Interviewer: The target is a DUF493 domain-containing protein from Bacteroidota: MEPSQFRDLLNENNAWPSVYMFKFICPSDASTIAEVKGLFQGEISDLVMRDSSNGNYVSITIKTRVHDAGEVITYYEKASHIKGLMAL

The starting nanobody, numbered sequentially along its chain, is: QVQLQESGGGLVQPGGSLRLSCAASGFTGYIATMGWFRQAPGKEREFVAASNLIFGSTNYADSVKGRFTISTDNAKNTVYLQMNSLNSGDTAVYYCAAGEFRVTPGSVVIVKLYWGQGTQVTVSS

Co-folded model of the target and the binder:
């Protein structure tokens, strides 16, 4: 899937601005978790963490307000560089 | 159900090379990220490399950077790990991992993490 296809999918399913829910899966590693949180620069309205069925991984859910699909894409693109993160 | 099948592990001398493959099948959504982790006996599973299939970005653990290369064949839903200049510290079971996602209205992109069975890599003289 290309980034433009991802943008189209977001626009087809959402009206902007909105509160968007971001979900990440990563190792239960404090530094990786901190990197994920840091992407949102303190603009987190809700945070939930849950262990995976096989242990050592967490699901991180972050809600924040976004103004368009480009903002959502930017968050996920920045997250894609985090070591060990299995986002989207 | 999503299934990940690793191959390419084995016994190799120090300085040697191996290429691991992982084929994904049975997914109903989109695969966003594929990657490799490894676990040596008595140690925690550690990250090795990942590739994002949407943005094309790759990332590597510092211990393998410059020696390992991750690549993908999207037509085959397959990720590869080319491992060069192997040393005894690379001995481990290597696991493929894949992250699946879907987009829903105003909400949670459901990301599910899948694991392969593992393939043994042994570096010894």
């Amino acid at each position: 899937m290309e980034p433009s296809q991802f943008r189209d999918l977001l626009n087809e399913n959402n009206a902007w601005p909105s509160v968007y829910m971001f979900k990440f899966i990563c190792p239960s590693d404090a530094s990786t978790i901190a990197e994920v949180k840091g992407l949102f620069q303190g603009e987190i309205s809700d945070l939930v963490m849950r262990d995976s069925s096989n242990g050592n991984y967490v699901s991180i859910t972050i809600k924040t307000r976004v103004h368009d699909a480009g903002e959502v894409i930017t968050y996920y693109e920045k997250a894609s560089h985090i070591k060990g993160l299995m986002a989207l | 159900q999503v299934q990940l099948q690793e191959s390419g592990g084995g016994l190799v001398q120090p300085g040697g090379s191996l290429r691991l493959s992982c084929a994904a099948s049975g997914f109903t959504g989109y695969i966003a990220t594929m990657g490799w982790f490894r676990q040596a006996p008595g140690k925690e599973r550690e990250f090795v490399a990942a590739s994002n299939l949407i943005f094309g970005s790759t990332n590597y653990a510092d211990s393998v950077k410059g020696r390992f290369t991750i690549s993908t064949d999207n037509a085959k839903n397959t990720v590869y790990l080319q491992m060069n200049s192997l040393n005894s510290g690379d001995t481990a079971v290597y696991y493929c991992a894949a992250g699946e996602f879907r987009v829903t209205p105003g909400s949670v992109v459901i990301v599910k993490l899948y694991w392969g069975q593992g393939t043994q890599v042994t570096v010894s003289s």

All structures and binding changes here are computer predictions, not laboratory measurements.

What happens with V to G at position 103 of the binder?

Designer: V103, in CDR3, rests against the target's F6, L9, L10 and N13. Predicted affinity decreases sharply. Glycine only grazes N13, and the binder shifts on the target. This largely hydrophobic patch probably needs a nonpolar side chain to cover it.

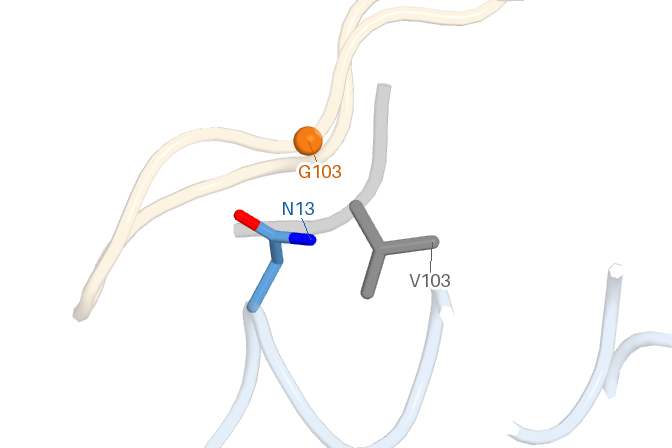
V to G at position 103 near target N13, with the old binder overlaid on the new pose (old side chain gray, new orange, target blue). Each close-up shows one of several predicted models, with close polar atoms joined by dashes; the description keeps to bonds found in a majority of the models.

Interviewer: How about A to W at position 98 with F to M at position 101?

Designer: In CDR3, A98 brushes target M86, while F101 meets target M1, F6 and L88. The pair is predicted to weaken binding greatly. Tryptophan finds no stable contact, and methionine loses L88. Either added bulk at 98 or the missing ring at 101 could be responsible.

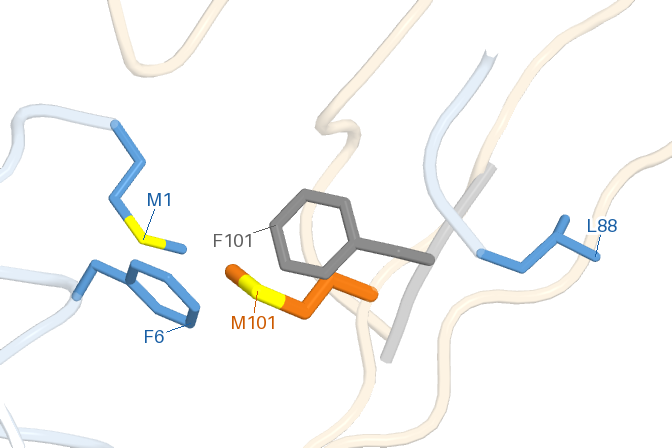
F to M at position 101, with target M1, F6 and L88.

Interviewer: And Y to M at position 30 with L to V at position 113?

Designer: Y30 in CDR1 touches target M1 and L9, and L113 in CDR3 touches target I25 and M86. Predicted affinity decreases. Methionine keeps the same partners, but the shorter valine loses its hold. Reduced reach may matter, though the replacements aren't separated here.

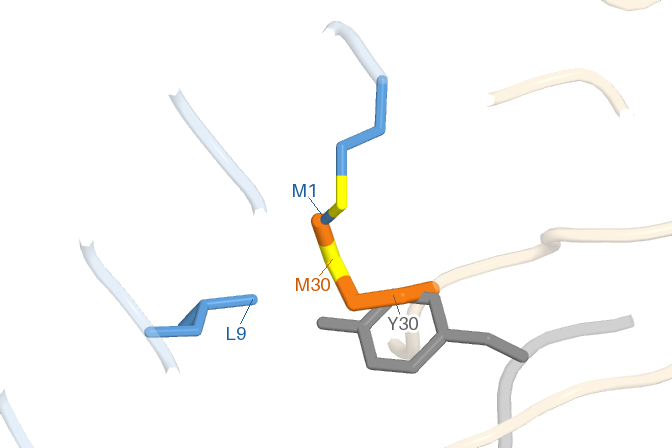
Y to M at position 30, with target M1 and L9.

Interviewer: What does G to D at position 99 do?

Designer: This CDR3 glycine only skims target M86. Predicted affinity is essentially unchanged. Aspartate lightly touches target M86 and A87, perhaps too little to matter. The starting design remains the parent sequence.

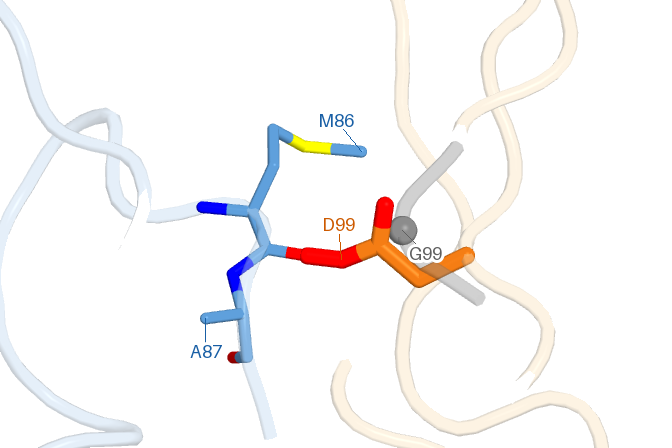
G to D at position 99, beside target M86 and A87.

Interviewer: What about V to W at position 103 with P to R at position 105?

Designer: V103 covers target F6, L9, L10 and N13, while nearby P105 grazes target N13 and N14. Predicted affinity holds about level, and the mutant isn't kept. The binder shifts, tryptophan retains L9, L10 and N13, and arginine has no lasting partner. The patch seems to tolerate a larger hydrophobic residue.

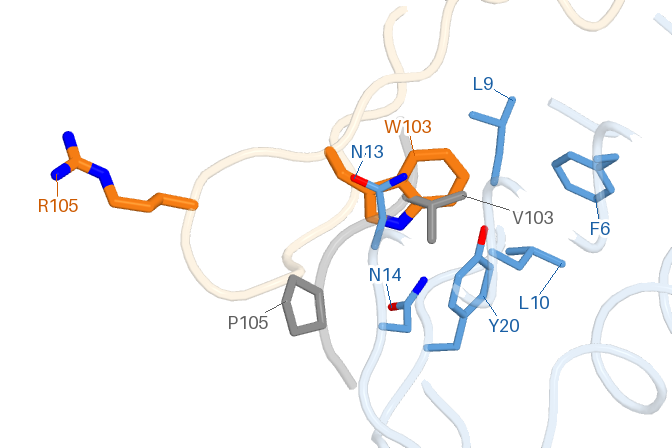
V to W at position 103 and P to R at position 105 near target F6, L9, L10 and N13, with the old binder overlaid on the new pose.

Interviewer: And A to Y at position 97?

Designer: A97, at the start of CDR3, hardly reaches target M86. This replacement is predicted to strengthen binding. Tyrosine lies against M86, as does the binder's W115 now, and binder N59 gains target H81. The ring probably fills space beside the methionine, whose sulfur-containing side chain suits aromatic neighbors. This mutant becomes the parent sequence.

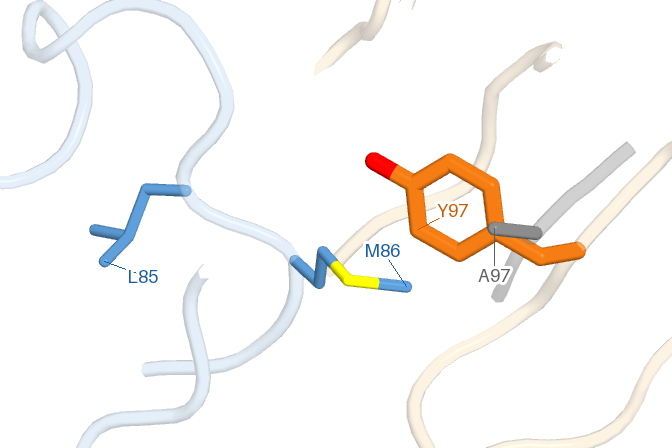
A to Y at position 97, with target L85 and M86.

Interviewer: What comes of S to F at position 107 with V to L at position 108?

Designer: Both are in CDR3. S107 touches target M21 and hydrogen-bonds to its backbone, while its own backbone bonds to target Y20. V108 contacts target F6, Y20, Y76 and L88. Predicted affinity decreases. Phenylalanine still touches M21 but loses the hydrogen bonds, and leucine loses Y20. Either loss could contribute.

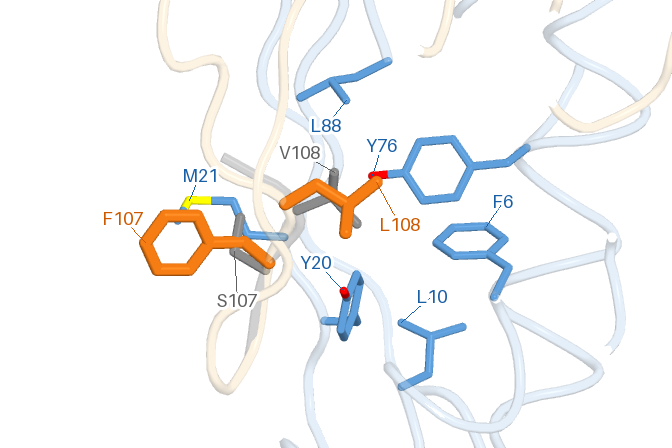
S to F at position 107 and V to L at position 108, among target F6, Y20, M21, Y76 and L88.

Interviewer: How does I to A at position 54 fare with V to Q at position 103?

Designer: I54 in CDR2 contacts target F6 and L88, and V103 sits on the target's F6, L9, L10 and N13. The combination is predicted to weaken binding severely. No reliable binding arrangement emerges, so new contacts can't be described. Both replacements reduce hydrophobic surface near F6, a plausible cause.

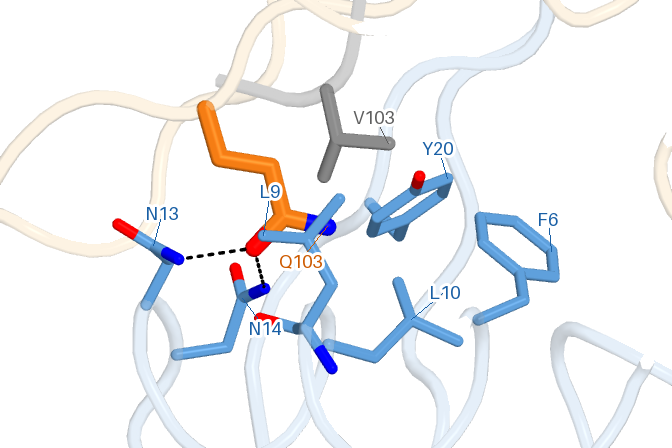
V to Q at position 103, with target F6, L9, L10 and N13.

Interviewer: What about A to V at position 98 alone?

Designer: In the current parent sequence, A98 has no consistent target contact. Predicted affinity decreases. Valine has none either, but binder I110 loses target K23. Since the tryptophan mutant also fared poorly, bulk here may disturb CDR3's shape, though direct contacts don't explain the result.

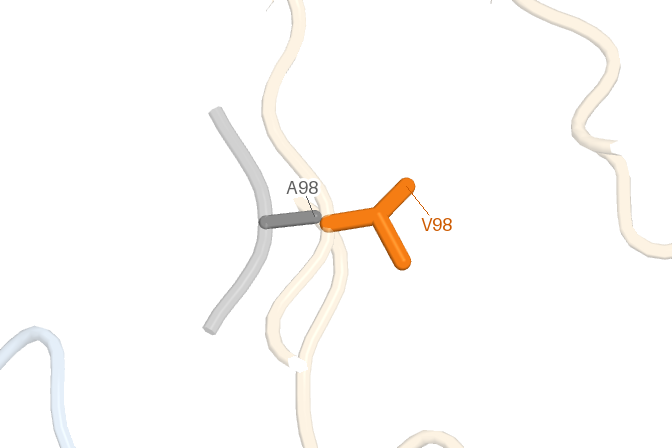
A to V at position 98, with no target residue close enough to draw.

Interviewer: And S to M at position 107?

Designer: S107 hydrogen-bonds with target Y20 and the backbone of target M21. The replacement is predicted to weaken binding. Methionine keeps the Y20 bond and touches target M21 and K23, but the bond to M21 disappears. Extra nonpolar contact apparently doesn't make up for a side chain that can pair with the target's backbone.

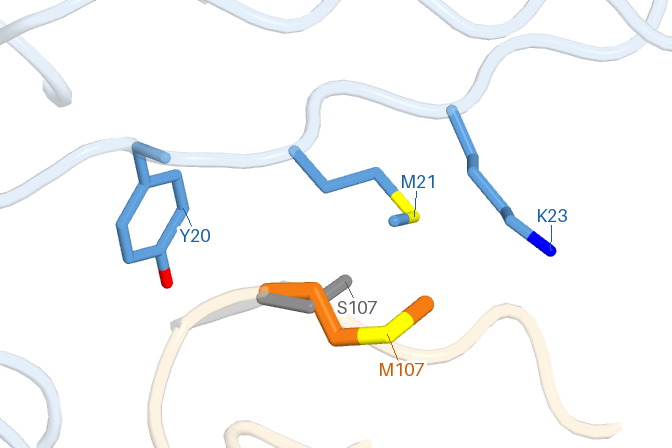
S to M at position 107, with target Y20, M21 and K23.

Interviewer: What happens with Y to R at position 30?

Designer: Y30 leans on target M1 and L9. Predicted affinity decreases. Arginine reaches the same residues, so the contacts alone give no explanation. An aromatic ring may suit these nonpolar partners better than a flexible chain, which would also fit the earlier methionine mutant.

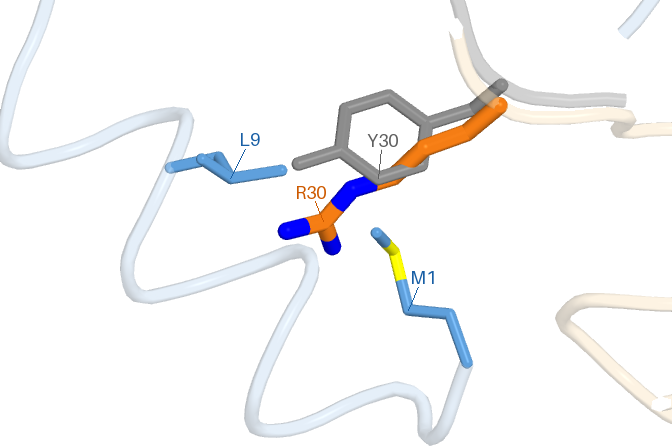
Y to R at position 30, beside target M1 and L9.

Interviewer: And L to W at position 113?

Designer: L113 sits against target I25 and M86. There is little change in predicted affinity. Tryptophan keeps both and adds target A87, while hydrogen bonds elsewhere are gained and lost. These changes may cancel out, and the parent sequence stays as it is.

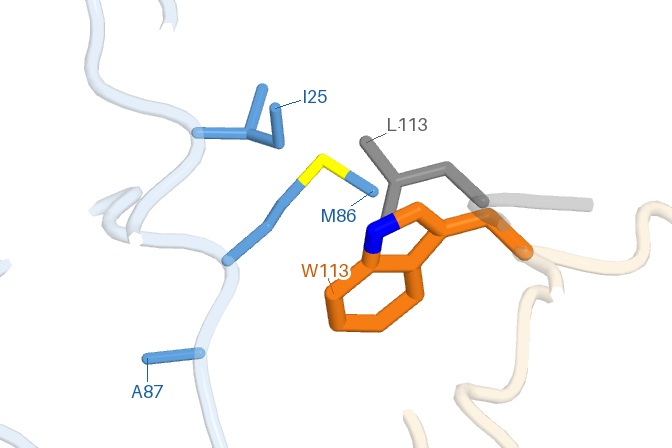
L to W at position 113, with target I25, M86 and A87.

Interviewer: How about T to I at position 33 with S to N at position 107?

Designer: T33 in CDR1 touches target M86, and S107 bonds with target Y20 and M21. Predicted affinity increases, and both replacements enter the parent sequence. Isoleucine spans target L85, M86 and A87. Asparagine rests on target Y20 and bonds to the backbone of target V19, while its own backbone bonds to target N14 and the M21 backbone. Binder Y97 also gains a bond to the L85 backbone. Broader hydrophobic coverage and the polar network may both help, but their shares are unknown.

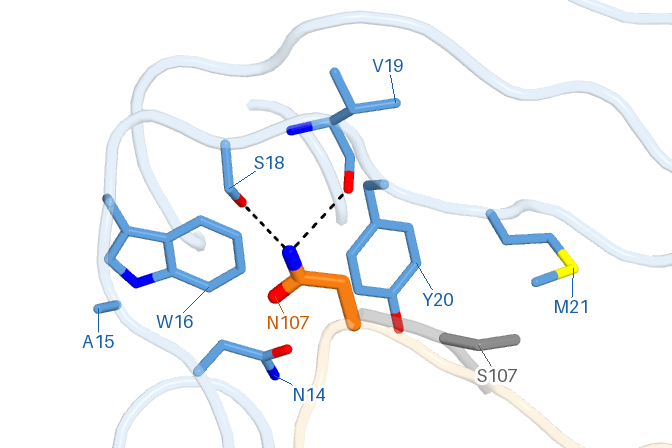
S to N at position 107, with target N14, S18, V19, Y20 and M21.

Interviewer: What follows from F to K at position 55 with Y to I at position 97?

Designer: F55 in CDR2 nestles among target P3, F6, I73, Y76, E77 and S80. Y97 touches target M86 and bonds to the backbone of target L85. Predicted affinity decreases steeply, and the mutant can't be placed on the target with confidence. Lysine brings charge to a mostly nonpolar site, and isoleucine lacks tyrosine's ring and hydroxyl, so either could be costly.

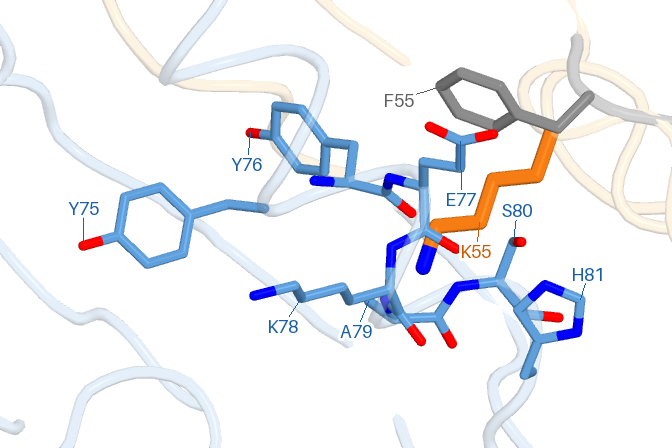
F to K at position 55 near target Y76, E77 and S80, with the mutant overlaid on the earlier pose.

Interviewer: And N to Y at position 59 with V to R at position 109?

Designer: N59 in CDR2 bonds to the backbone of target S80 and touches target H81 and K83. V109 in CDR3 contacts target Y20. Together they are predicted to weaken binding greatly. The binder shifts, tyrosine lands on target Y57, G84 and M86, and arginine finds no steady partner. Framework residues F37 and F47 also lose contacts. Either replacement might unseat the binder.

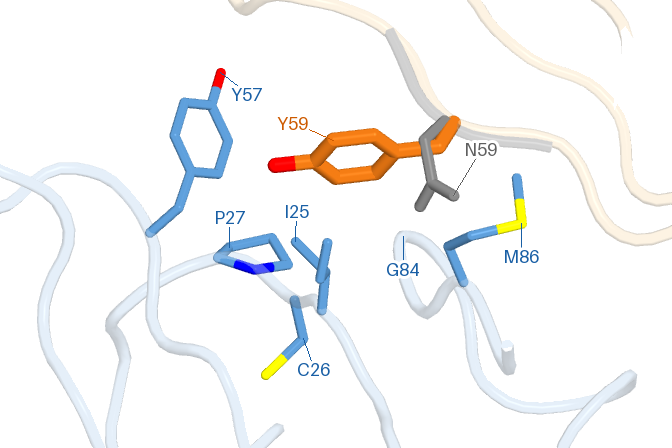
N to Y at position 59 near target Y57, G84 and M86, with the old binder overlaid on the new pose.

Interviewer: What about T to P at position 104 with V to L at position 109?

Designer: T104 in CDR3 brushes target N13 and N14, and V109 touches target Y20. This mutant is predicted to strengthen binding and becomes the parent sequence. Proline keeps the same light contacts, leucine now reaches target F6, Y76 and L88, and binder V103 trades packing against N13 for a backbone hydrogen bond to it. Leucine may fill a hydrophobic hollow while proline stiffens the loop, but neither is tested alone.

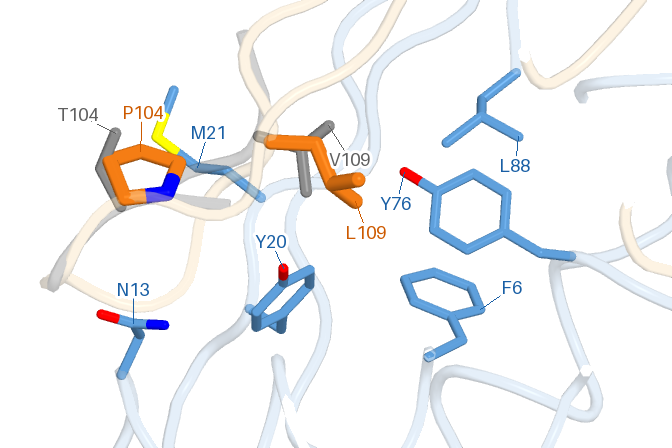
T to P at position 104 and V to L at position 109, with target F6, N13, Y20, Y76 and L88.

Interviewer: And V to E at position 103?

Designer: V103 covers target F6, L9 and L10, and its backbone bonds to target N13. Predicted affinity decreases drastically, with no dependable placement of the binder. Burying a charge on that patch is probably unfavorable, consistent with the trouble seen in the glutamine mutant.

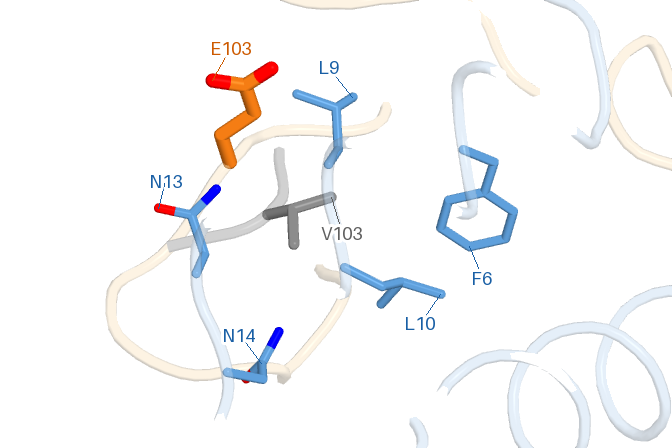
V to E at position 103 near target F6, L9, L10 and N13, with the mutant overlaid on the earlier pose.

Interviewer: Which design comes out best overall?

Designer: The one carrying T to I at position 33, A to Y at position 97, T to P at position 104, S to N at position 107 and V to L at position 109. Its predicted affinity is far above the starting design's, and its interface is modelled with confidence.

Its sequence is: QVQLQESGGGLVQPGGSLRLSCAASGFTGYIAIMGWFRQAPGKEREFVAASNLIFGSTNYADSVKGRFTISTDNAKNTVYLQMNSLNSGDTAVYYCYAGEFRVPPGNVLIVKLYWGQGTQVTVSS

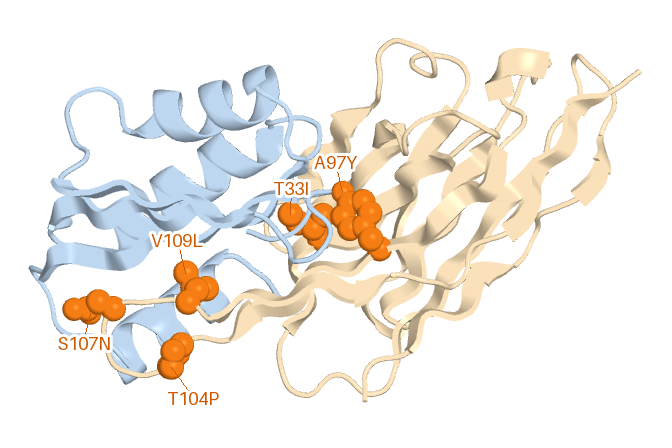
The whole final complex, with the target pale blue, the binder pale orange and side chains that differ from the start as orange spheres.

Interviewer: So what does this target want from a binder?

Designer: The predictions favor hydrophobic coverage around the target's F6 and M86. The binder's F101, V103 and L109 surround F6, with I54 and F55 extending toward target P3 and Y76, and aromatic Y30 covering target M1 and L9. Binder I33, Y97 and L113 gather around M86, with framework F37 and W115. An aromatic ring is favored at 97, and leucine or something larger seems suitable at 113.

Compact polar residues appear to suit places where the target offers backbone partners, as with binder N107 near target M21, and binder S57 and N59 at target S80. Binder D62 adds a salt bridge to target K83.

The predictions argue against glycine or glutamate at binder position 103, arginine at 30, added bulk at 98 and large nonpolar residues at 107. They also suggest keeping I54, F55, N59 and F101, though that evidence comes only from paired replacements.